The target is enterobactin synthase component D from Xanthomonas.

Target sequence: MQIATGNAREPIWPKTAVGSISHTHRLAMSAVAPADRWRGIGIDLEHLADPDAQAALRARVVNASELALLQTLHDAGDATLDALLTLVFSAKESLFKASFAVVGRYFDFSAEQVTGVNVAAGCLQLRLCESLCPSLPADHLCPVGFGWVDPQTVVTYRVW

Starting nanobody sequence: QVQLVESGGGSVQAGGSLRLSCAASGSTSSLLAMAWFRQAPGKGREGVAVIYRGLIYVDAVKGRFTISQDNAKNTLYLQMNSLKPEDTAMYYCAARSTFISLLYLFDPEEYDYWGQGTQVTVSS

Co-folded model of the target and the binder:
């Protein structure tokens, strides 16, 4: 299987595969799966957001309902709030990446709603707030897995 | 395949306001991020503001500048209020056609398309 690079630094995946890449300053990751079994795959690596990035996330990436959910998890001792904000951004990125080849168009973070986070199981539940395409209608449930590569780096992933 | 054209620069006294526009044309449906950078003489390009999938991040001039986008016209705006002489710079519109992580939003090396720039000069 040969991987080519397009104009925008994203690999051009062979027709037989679906794939995704992500990197930070120190880490790079790729994932590939057979296209005859999977419609898309998305992975995302993120370093914990600093305070300025957290403000941007609160303003436009998470809504009030999501923030209340994250605050509840934080208050229960499940994770720090910077970790939870970073996790939600990364999960929405992984869903976007996994969906992009089928949807074929841009959609904002507002199209995605986190409805639950199970920190112990390493999973988020996302719901679509609008129809993206026939196979991804409004209210479709989209689980996203996650784990920690190190104490300050989260990885999220979605395959479907 | 994407062209970016900035407008709205000029000279203004300190305390004044300017609104920059960036018109995108060509293969614009592939753009995922649009941003404003600036470059003062003898300095590198620094990030001013970015929009990515509805996320808005403003780094160097928090509170005084507002970025917005008109998706129907493929136009990016920068509203600059309470301008100071240190805001004097060439302002560039930039765009990227693929996914970008939160960490790299203000890294100029991550942007594929650049306009020619529009000069903003703020006098005392």
């Amino acid at each position: 299987m040969q991987i080519a690079t397009g104009n925008a630094r994203e690999p051009i995946w062979p027709k037989t595969a679906v794939g995704s890449i992500s990197h930070t300053h120190r880490l790079a990751m790729s994932a590939v799966a057979p296209a005859d079994r999977w419609r898309g795959i998305g992975i995302d690596l993120e370093h914990l957001a600093d305070p300025d990035a957290q403000a941007a996330l609160r303003a436009r990436v998470v809504n009030a309902s999501e923030l209340a959910l994250l605050q509840t998890l934080h208050d229960a001792g499940d994770a720090t709030l910077d970790a939870l904000l970073t996790l939600v951004f990364s999960a929405k990125e992984s869903l976007f990446k996994a969906s992009f080849a089928v949807v074929g168009r841009y959609f904002d973070f507002s199209a995605e709603q986190v409805t639950g986070v199970n920190v112990a199981a390493g999973c988020l539940q996302l719901r679509l707030c609008e129809s993206l395409c026939p196979s991804l209608p409004a209210d479709h449930l989209c689980p996203v897995g996650f784990g920690w590569v190190d104490p300050q780096t989260v990885v999220t992933y979605r395959v479907w | 395949q994407v062209q970016l054209v900035e407008s709205g620069g000029g000279s203004v006294q300190a305390g004044g306001s300017l609104r920059l526009s960036c018109a995108a044309s060509g293969s614009t449906s592939s753009l995922l991020a649009m941003a404003w950078f600036r470059q003062a003489p003898g300095k590198g390009r620094e990030g001013v503001a970015v929009i990515y999938r509805g996320l808005i991040y403003v780094d160097a001039v928090k509170g005084r500048f507002t970025i917005s986008q008109d998706n129907a016209k493929n136009t990016l705006y920068l509203q600059m209020n309470s301008l100071k002489p240190e805001d004097t710079a060439m302002y560039y519109c930039a765009a990227r056609s693929t996914f970008i992580s939160l960490l790299y939003l203000f890294d100029p090396e991550e942007y594929d398309y650049w306009g020619q720039g529009t000069q903003v000069t703020v006098s005392s």

Every structure and binding change described here is a computed prediction, not an experimental observation.

Problem. Might a variant with Ile56Leu and Tyr104Leu be expected to bind more poorly than the starting design, our first reference?

Solution. No; it is predicted to bind better, and becomes the reference. In CDR2, Leu56 rests against target Arg60 as isoleucine did. In CDR3, Leu104 still covers target His23, Thr24 and His25 but gives up tyrosine's hydrogen bonds to the backbone there. Binder Ser101 gains a bond to the His23 backbone, which may compensate, though neither edit can be credited alone.

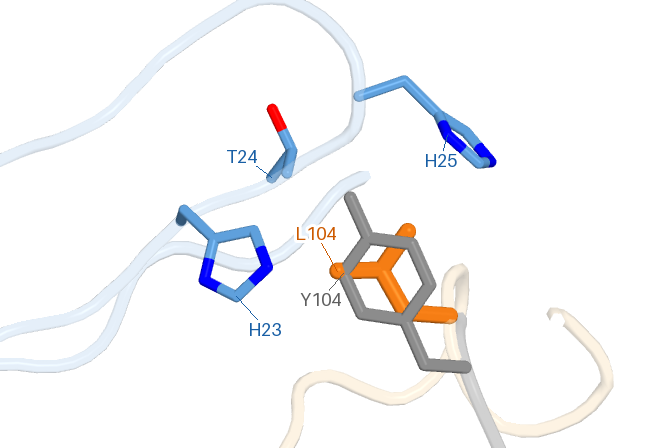
Tyr104Leu is shown with the old side chain gray, the new one orange, and target His23, Thr24 and His25 blue. In every panel, a dashed line is a polar contact in that particular model; the discussion ignores those that don't recur across predictions.

Problem. Would Gly54Thr, Glu110Pro and Asp112Ala help or hurt the interaction?

Solution. Hurt, and badly, by prediction. Binder Glu110 and Asp112 both form salt bridges with target Arg9 in the reference. Pro110 makes no lasting contact, and Ala112 merely lies against target Ala8. Thr54 bonds to target Arg60 but loses glycine's backbone bond to target Tyr106. Stripping Arg9 of its acidic partners is a plausible cause.

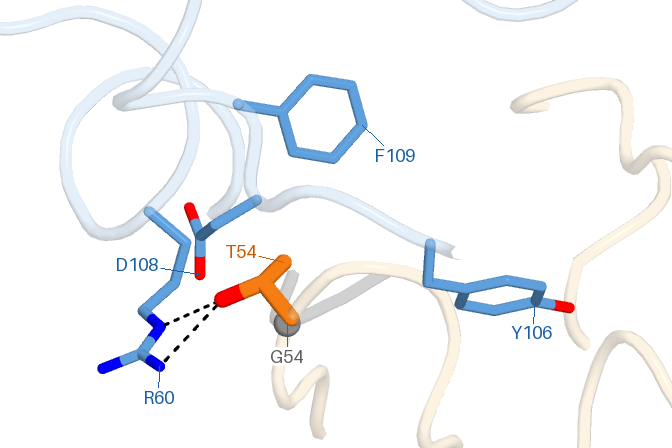
Gly54Thr is shown with target Arg60, Tyr106, Asp108 and Phe109.

Problem. How do Thr28Val, Leu55Pro and Leu104Tyr alter the interaction?

Solution. The predicted interaction is greatly diminished. Binder Leu55 sits against the nonpolar target residues Ala56, Val61 and Phe89; proline exchanges this for a backbone bond to target Arg60, and the binder moves. Tyr104 bonds to the target's His25 backbone but leaves His23, while position 28 in CDR1 has no stable contact either way. The lost hydrophobic packing is the likeliest explanation.

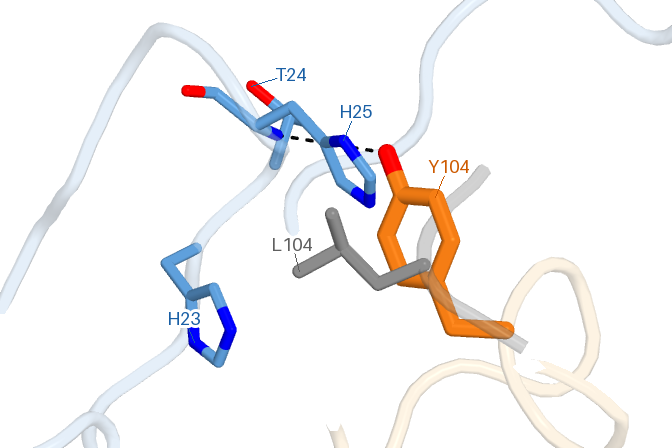
Leu104Tyr appears beside target His23, Thr24 and His25.

Problem. Might the variant with Arg53Ile and Thr98Ile bind more poorly?

Solution. Yes, much poorer binding is expected. Binder Arg53 pairs with target Glu93 and Glu112, bonds to the Phe107 backbone, and lies among Phe96, Tyr106 and Phe109. Binder Thr98 bonds to the backbone of target Ala8. Isoleucine side chains offer neither charge nor hydrogen bonds, which probably matters, but the variant cannot be placed reliably, so its contacts are unknown.

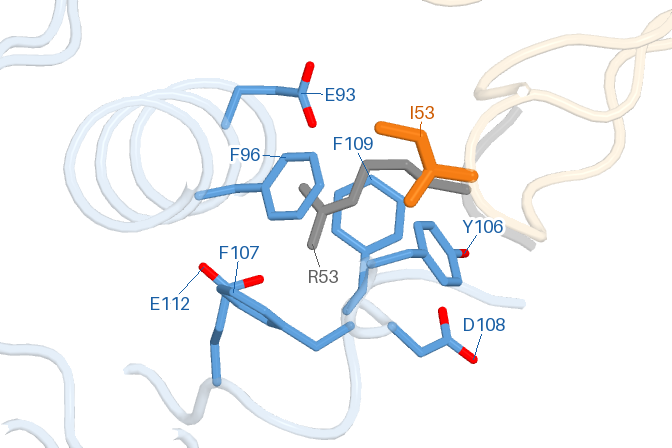
Arg53Ile is laid onto the reference pose, among target residues including Glu93, Phe96, Tyr106 and Glu112.

Problem. Would Tyr52Arg, Leu55Ser and Leu56His help or hurt?

Solution. They are predicted to hurt greatly. Arg52 turns tyrosine's hydrogen bond with target Glu93 into a salt bridge but leaves target Phe89. His56 stays against target Arg60, whereas small, polar Ser55 loses leucine's hydrophobic contacts, and the binder settles differently. An added charge pair apparently cannot replace this nonpolar surface.

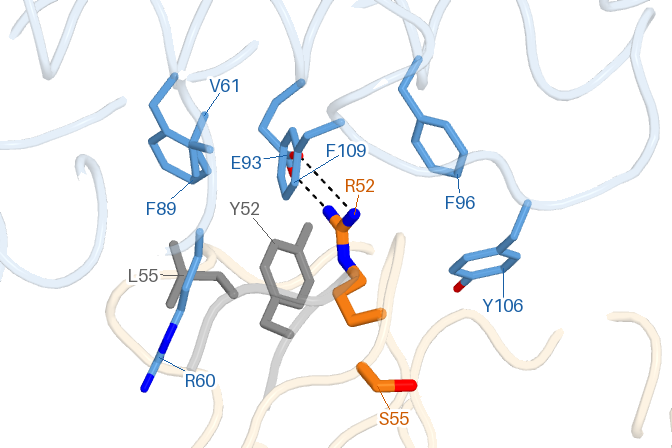
Tyr52Arg and Leu55Ser are shown with target residues including Arg60, Val61, Phe89 and Glu93.

Problem. What do Leu32Phe, Leu56Trp and Glu109Asp do to the interaction?

Solution. The computed interaction is diminished. In CDR1, Phe32 keeps target Tyr106 but trades Phe96 for Phe100. Trp56 still meets target Arg60, and Asp109 retains the backbone bond to target Arg9. Binder Leu55, however, comes away from target Ala56 and Val61, suggesting that the larger rings disturb nearby packing.

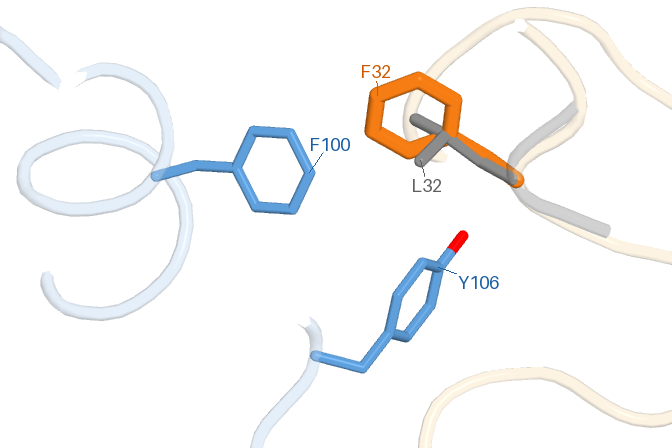
Leu32Phe is shown with target Phe100 and Tyr106, the old binder laid onto the new pose.

Problem. Should we expect poorer binding from Leu56Phe, Leu102Ala and Leu104Glu?

Solution. Yes, far poorer binding is predicted. Binder Leu102 nestles against target Leu57 and Phe89, its backbone bonded to Glu46. Alanine keeps Phe89 and reaches target Phe109 but loses the rest. Glu104 only grazes target His25, Phe56 adds contact with Phe109, and the binder is displaced. Shortening a hydrophobic anchor may be responsible, although that edit is not isolated.

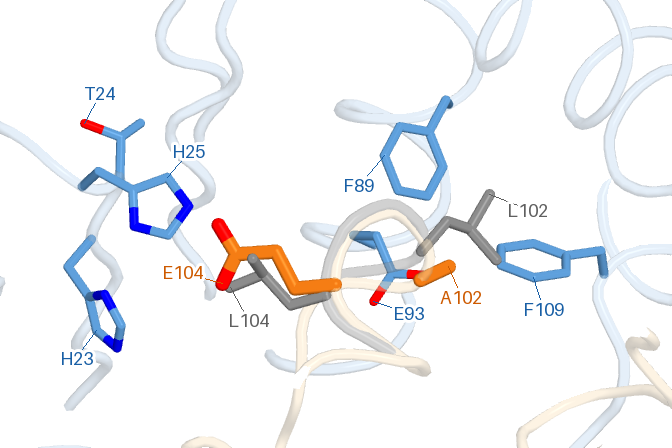
Leu102Ala and Leu104Glu appear with target His23 to His25, Phe89, Glu93 and Phe109, the old binder laid onto the new pose.

Problem. Would Ser101Gly help or hurt?

Solution. Neither, really: predicted binding is similar, and the reference stays. Serine's hydrogen bond to the backbone of target His23 disappears, glycine only brushes target Glu46, and binder Leu103 leaves target His25. That bond seems dispensable, perhaps because water can satisfy the same backbone group.

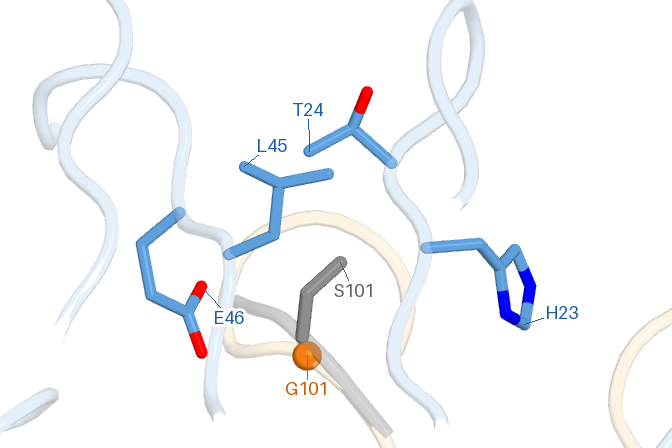
Ser101Gly is shown with target His23, Thr24, Leu45 and Glu46.

Problem. How do Ser101Tyr and Asp107Gly change the interaction?

Solution. It is sharply diminished in the prediction. Tyr101 spreads across target Thr24, Leu45, Glu46 and His47, bonding to the His47 backbone instead of that of His23. Gly107 gives up only a faint contact with target His25. Elsewhere, binder Leu55 loses target Val61 and binder Leu103 loses His25. Crowding or a looser loop is possible, but the contacts do not explain so large a decline.

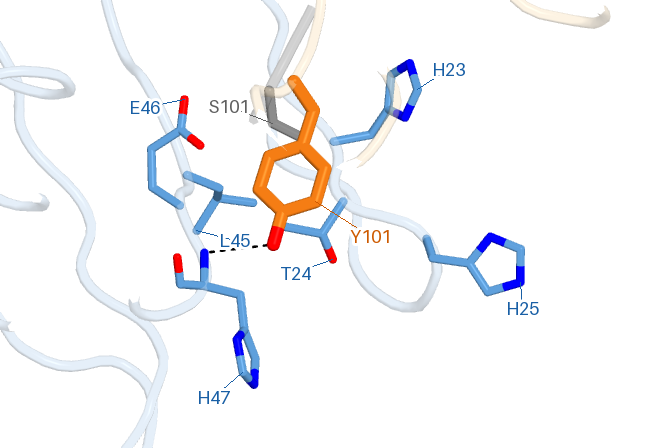
Ser101Tyr appears with target His23 to His25 and Leu45 to His47.

Problem. Might the variant with Leu32Thr, Leu104Met and Tyr113Lys bind more poorly?

Solution. Yes, poorer binding is expected. Thr32 keeps target Tyr106 but loses Phe96, and Met104 keeps target Thr24 and His25 but loses His23. Lys113 drops a marginal contact with target Asn7. These small losses may add up, with threonine offering aromatic rings less nonpolar surface than leucine.

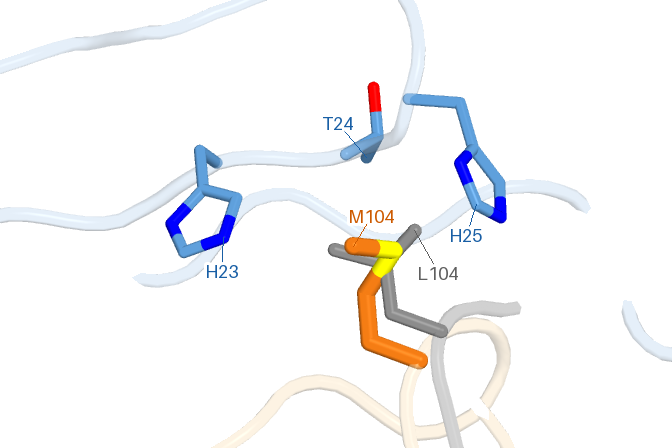
Leu104Met is shown beside target His23, Thr24 and His25.

Problem. Would Leu104Asp help or hurt?

Solution. Help, according to the prediction, and this variant becomes the reference. Where leucine covered target His23 to His25, aspartate hardly reaches His23, and binder Ser101 and Glu110 lose their bonds to that residue. Meanwhile binder Leu32 gains target Phe100, and binder Arg53 gains target Asp108 and the Lys92 backbone. The benefit belongs to this edit, yet its local contacts do not explain it. Aspartate may simply suit these polar surroundings.

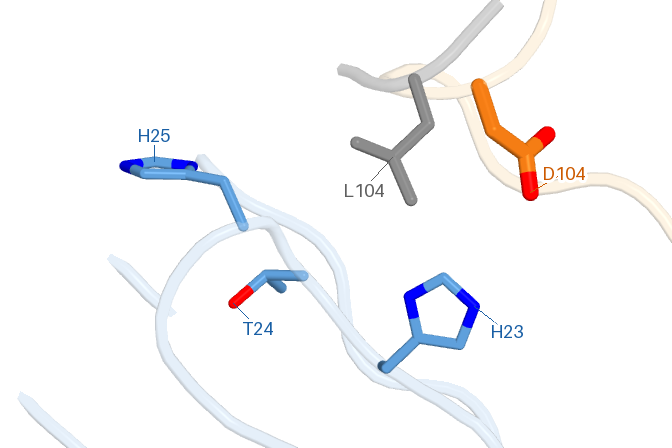
Leu104Asp is shown beside target His23, Thr24 and His25.

Problem. How do Leu32Asn, Leu55Ile and Phe99His alter the interaction?

Solution. The modelled interaction is greatly diminished. Asn32 exchanges target Phe96 and Phe100 for Tyr106, while His99 keeps target Phe96 and Lys97 but loses Glu10 and Phe100. Ile55 abandons target Ala56, Val61 and Phe109 and only skims Arg60. Isoleucine is as greasy as leucine, so shape may matter at 55, though the polar edits could share the blame.

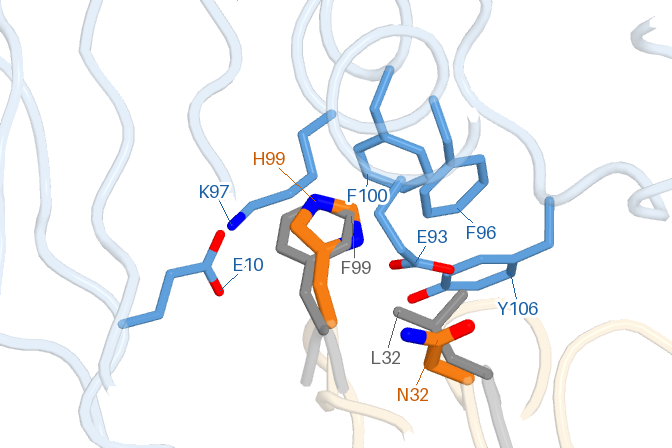
Phe99His and Leu32Asn appear with target residues including Phe96, Lys97, Phe100 and Tyr106.

Problem. Should Gly54Lys, Leu55Gln and Asp104Leu be expected to weaken binding?

Solution. Yes, much weaker binding is expected. Lys54 forms a salt bridge with target Asp108, but Gln55 forfeits leucine's hydrophobic contacts. The binder repositions, and its Arg53 parts from target Tyr106. Leu104, now against target His25, also reverses an edit that was favorable alone, so several losses probably combine.

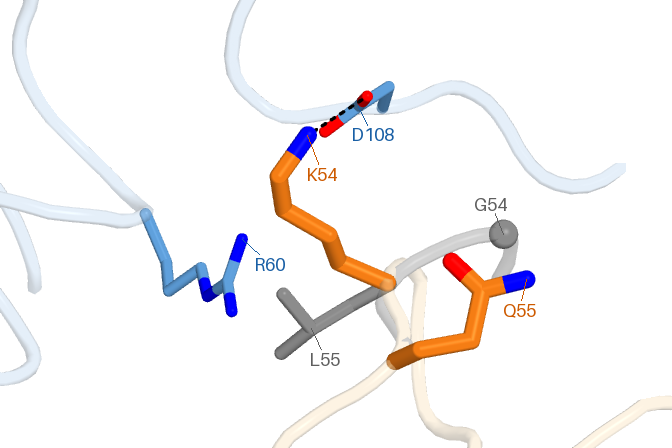
Leu55Gln and Gly54Lys are shown with target Arg60 and Asp108, the old binder laid onto the new pose.

Problem. Would Gly54Asp, Thr98Asp and Ser101Arg help or hurt?

Solution. Hurt severely, by prediction. In the reference, binder Gly54 lies near target Asp108, Thr98 against target Arg9 and Glu10, and Ser101 near target His23, Leu45 and Glu46. The new aspartates might be repelled by neighboring acids, and arginine might not fit. With no dependable pose for the variant, this remains conjecture.

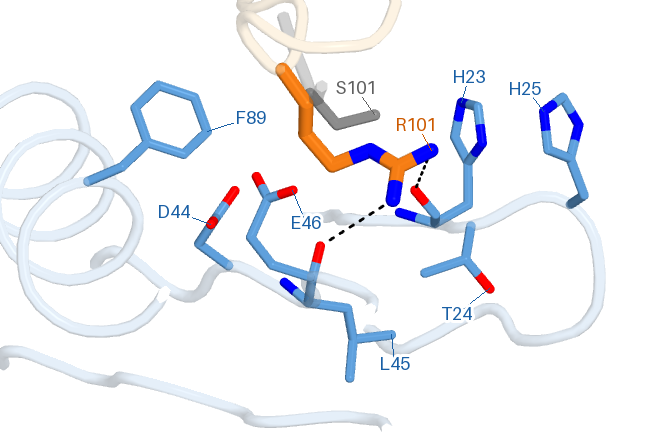
Ser101Arg appears with target His23 to His25, Asp44 to Glu46, and Phe89.

Problem. What do Arg53Lys, Gly54Ser and Leu103Pro do to the interaction?

Solution. The predicted interaction is diminished. Lys53 keeps the salt bridge to target Glu93 and the aromatic packing, but loses target Glu112 and arginine's hydrogen bonds to the target backbone. Ser54 bonds to target Arg60 and Asp108, and Pro103 trades packing for a backbone bond at target His25. Binder Leu55 loses target Val61 and Phe109. Charge alone may be insufficient at 53, where arginine's broad tip reaches more partners.

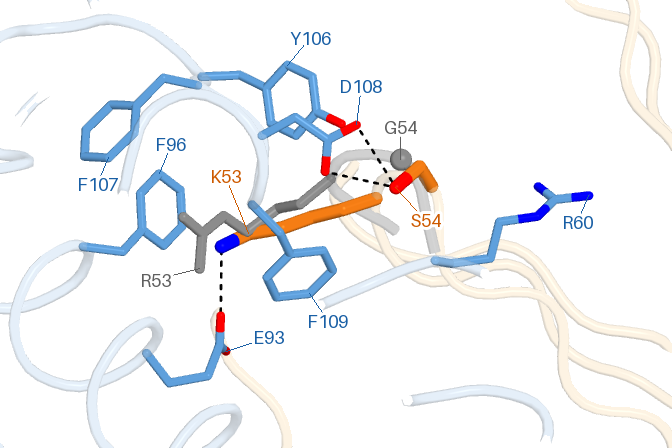
Arg53Lys and Gly54Ser are shown with target Arg60, Glu93, Phe96 and Tyr106 to Phe109.

Problem. Might the variant with Tyr57Leu, Phe99Thr and Asp107Trp bind more poorly?

Solution. No; it is expected to bind better, and becomes the reference. Binder Leu57 keeps target Asp52 and Ala56 while releasing Ala53, and Thr99 keeps target Phe96 and Lys97 while releasing Glu10 and Phe100. Trp107 lies against target His25, where aspartate had no stable contact, and binder Asp104 now hydrogen-bonds to that histidine too. Better coverage of His25 may outweigh the trimmed contacts, but the edits are not tested separately.

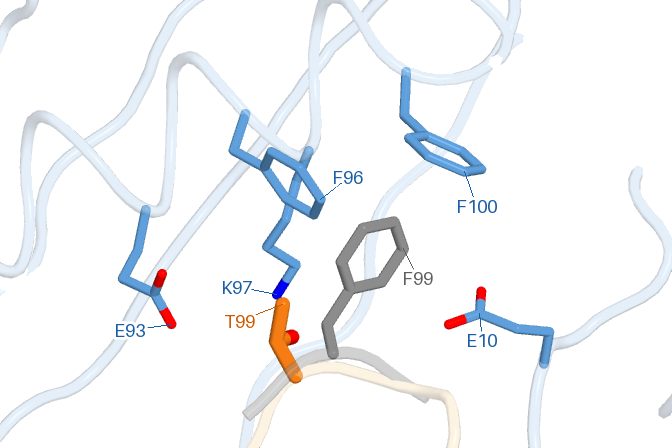
Phe99Thr appears with target Glu10, Glu93, Phe96, Lys97 and Phe100.

Problem. Would Arg53Tyr help or hurt?

Solution. It is predicted to hurt greatly. Tyrosine could in principle lie among target Phe96, Tyr106 and Phe109, but it cannot reproduce arginine's salt bridge to target Glu93. No reliable pose emerges to show its contacts. This lone edit is the clearest evidence that binder Arg53 matters, probably through charge and shape together.

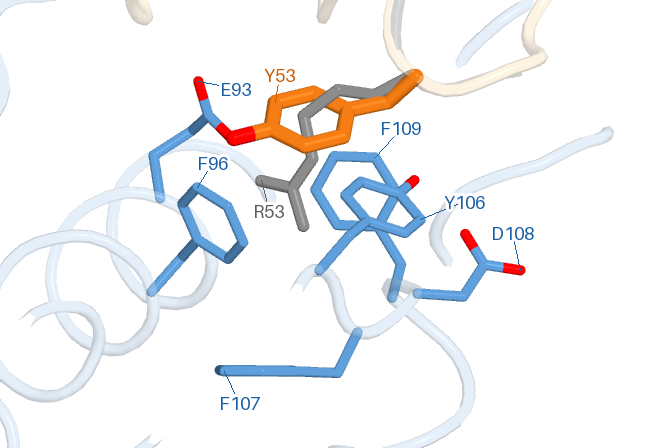
Arg53Tyr is laid onto the reference pose, with target Glu93, Phe96 and Tyr106 to Phe109.

Problem. How do Leu103Arg, Asp104Tyr and Trp107Asp alter the interaction?

Solution. The computed interaction is diminished. Arg103 keeps target His47 but leaves His25. Tyr104 retains the bond to the His25 backbone but loses aspartate's additional bond to that residue, and Asp107 replaces tryptophan's packing there with a hydrogen bond. Again, enclosing target His25 appears useful.

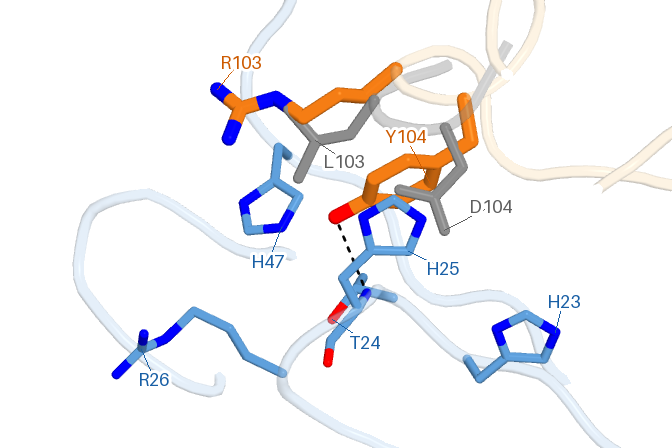
Asp104Tyr and Leu103Arg are shown with target His23 to Arg26 and His47.

The best design overall carries Ile56Leu, Tyr57Leu, Phe99Thr, Tyr104Asp and Asp107Trp. It is predicted to bind far better than the start, with a confidently modelled interface.

Its sequence: QVQLVESGGGSVQAGGSLRLSCAASGSTSSLLAMAWFRQAPGKGREGVAVIYRGLLLVDAVKGRFTISQDNAKNTLYLQMNSLKPEDTAMYYCAARSTTISLLDLFWPEEYDYWGQGTQVTVSS

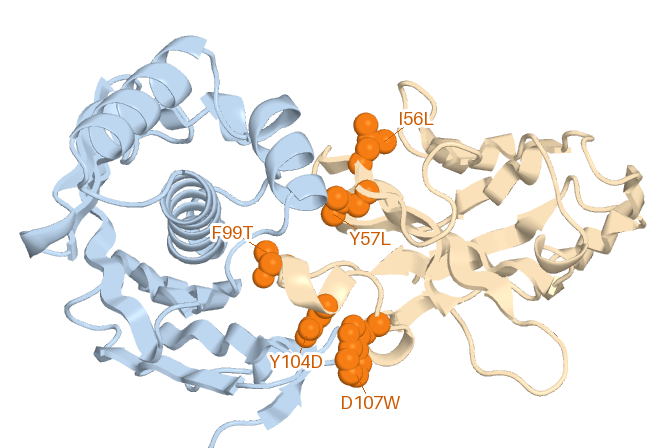
The whole final complex shows the target pale blue, the binder pale orange, and side chains that differ from the start as orange spheres.

What, then, does this target want? In CDR2, the predictions favor arginine at 53, paired with target Glu93 amid aromatic rings, and leucine at 55 against target Ala56, Val61 and Phe109. They also favor keeping binder Tyr52 and Gly54, leucines at 32 and 102 for the target's hydrophobic surface, and acids at 110 and 112 near target His23 and Arg9. Around target His25 they favor binder Leu103, Asp104 and Trp107. Of these preferences, only Arg53 and Asp104 rest on single edits.

The predictions tolerate smaller side chains at binder positions 57 and 99, and either serine or glycine at 101. They argue against replacing Arg53 or Leu55, putting bulk at 101, removing the acids near target Arg9, or buying a new salt bridge at the cost of hydrophobic packing.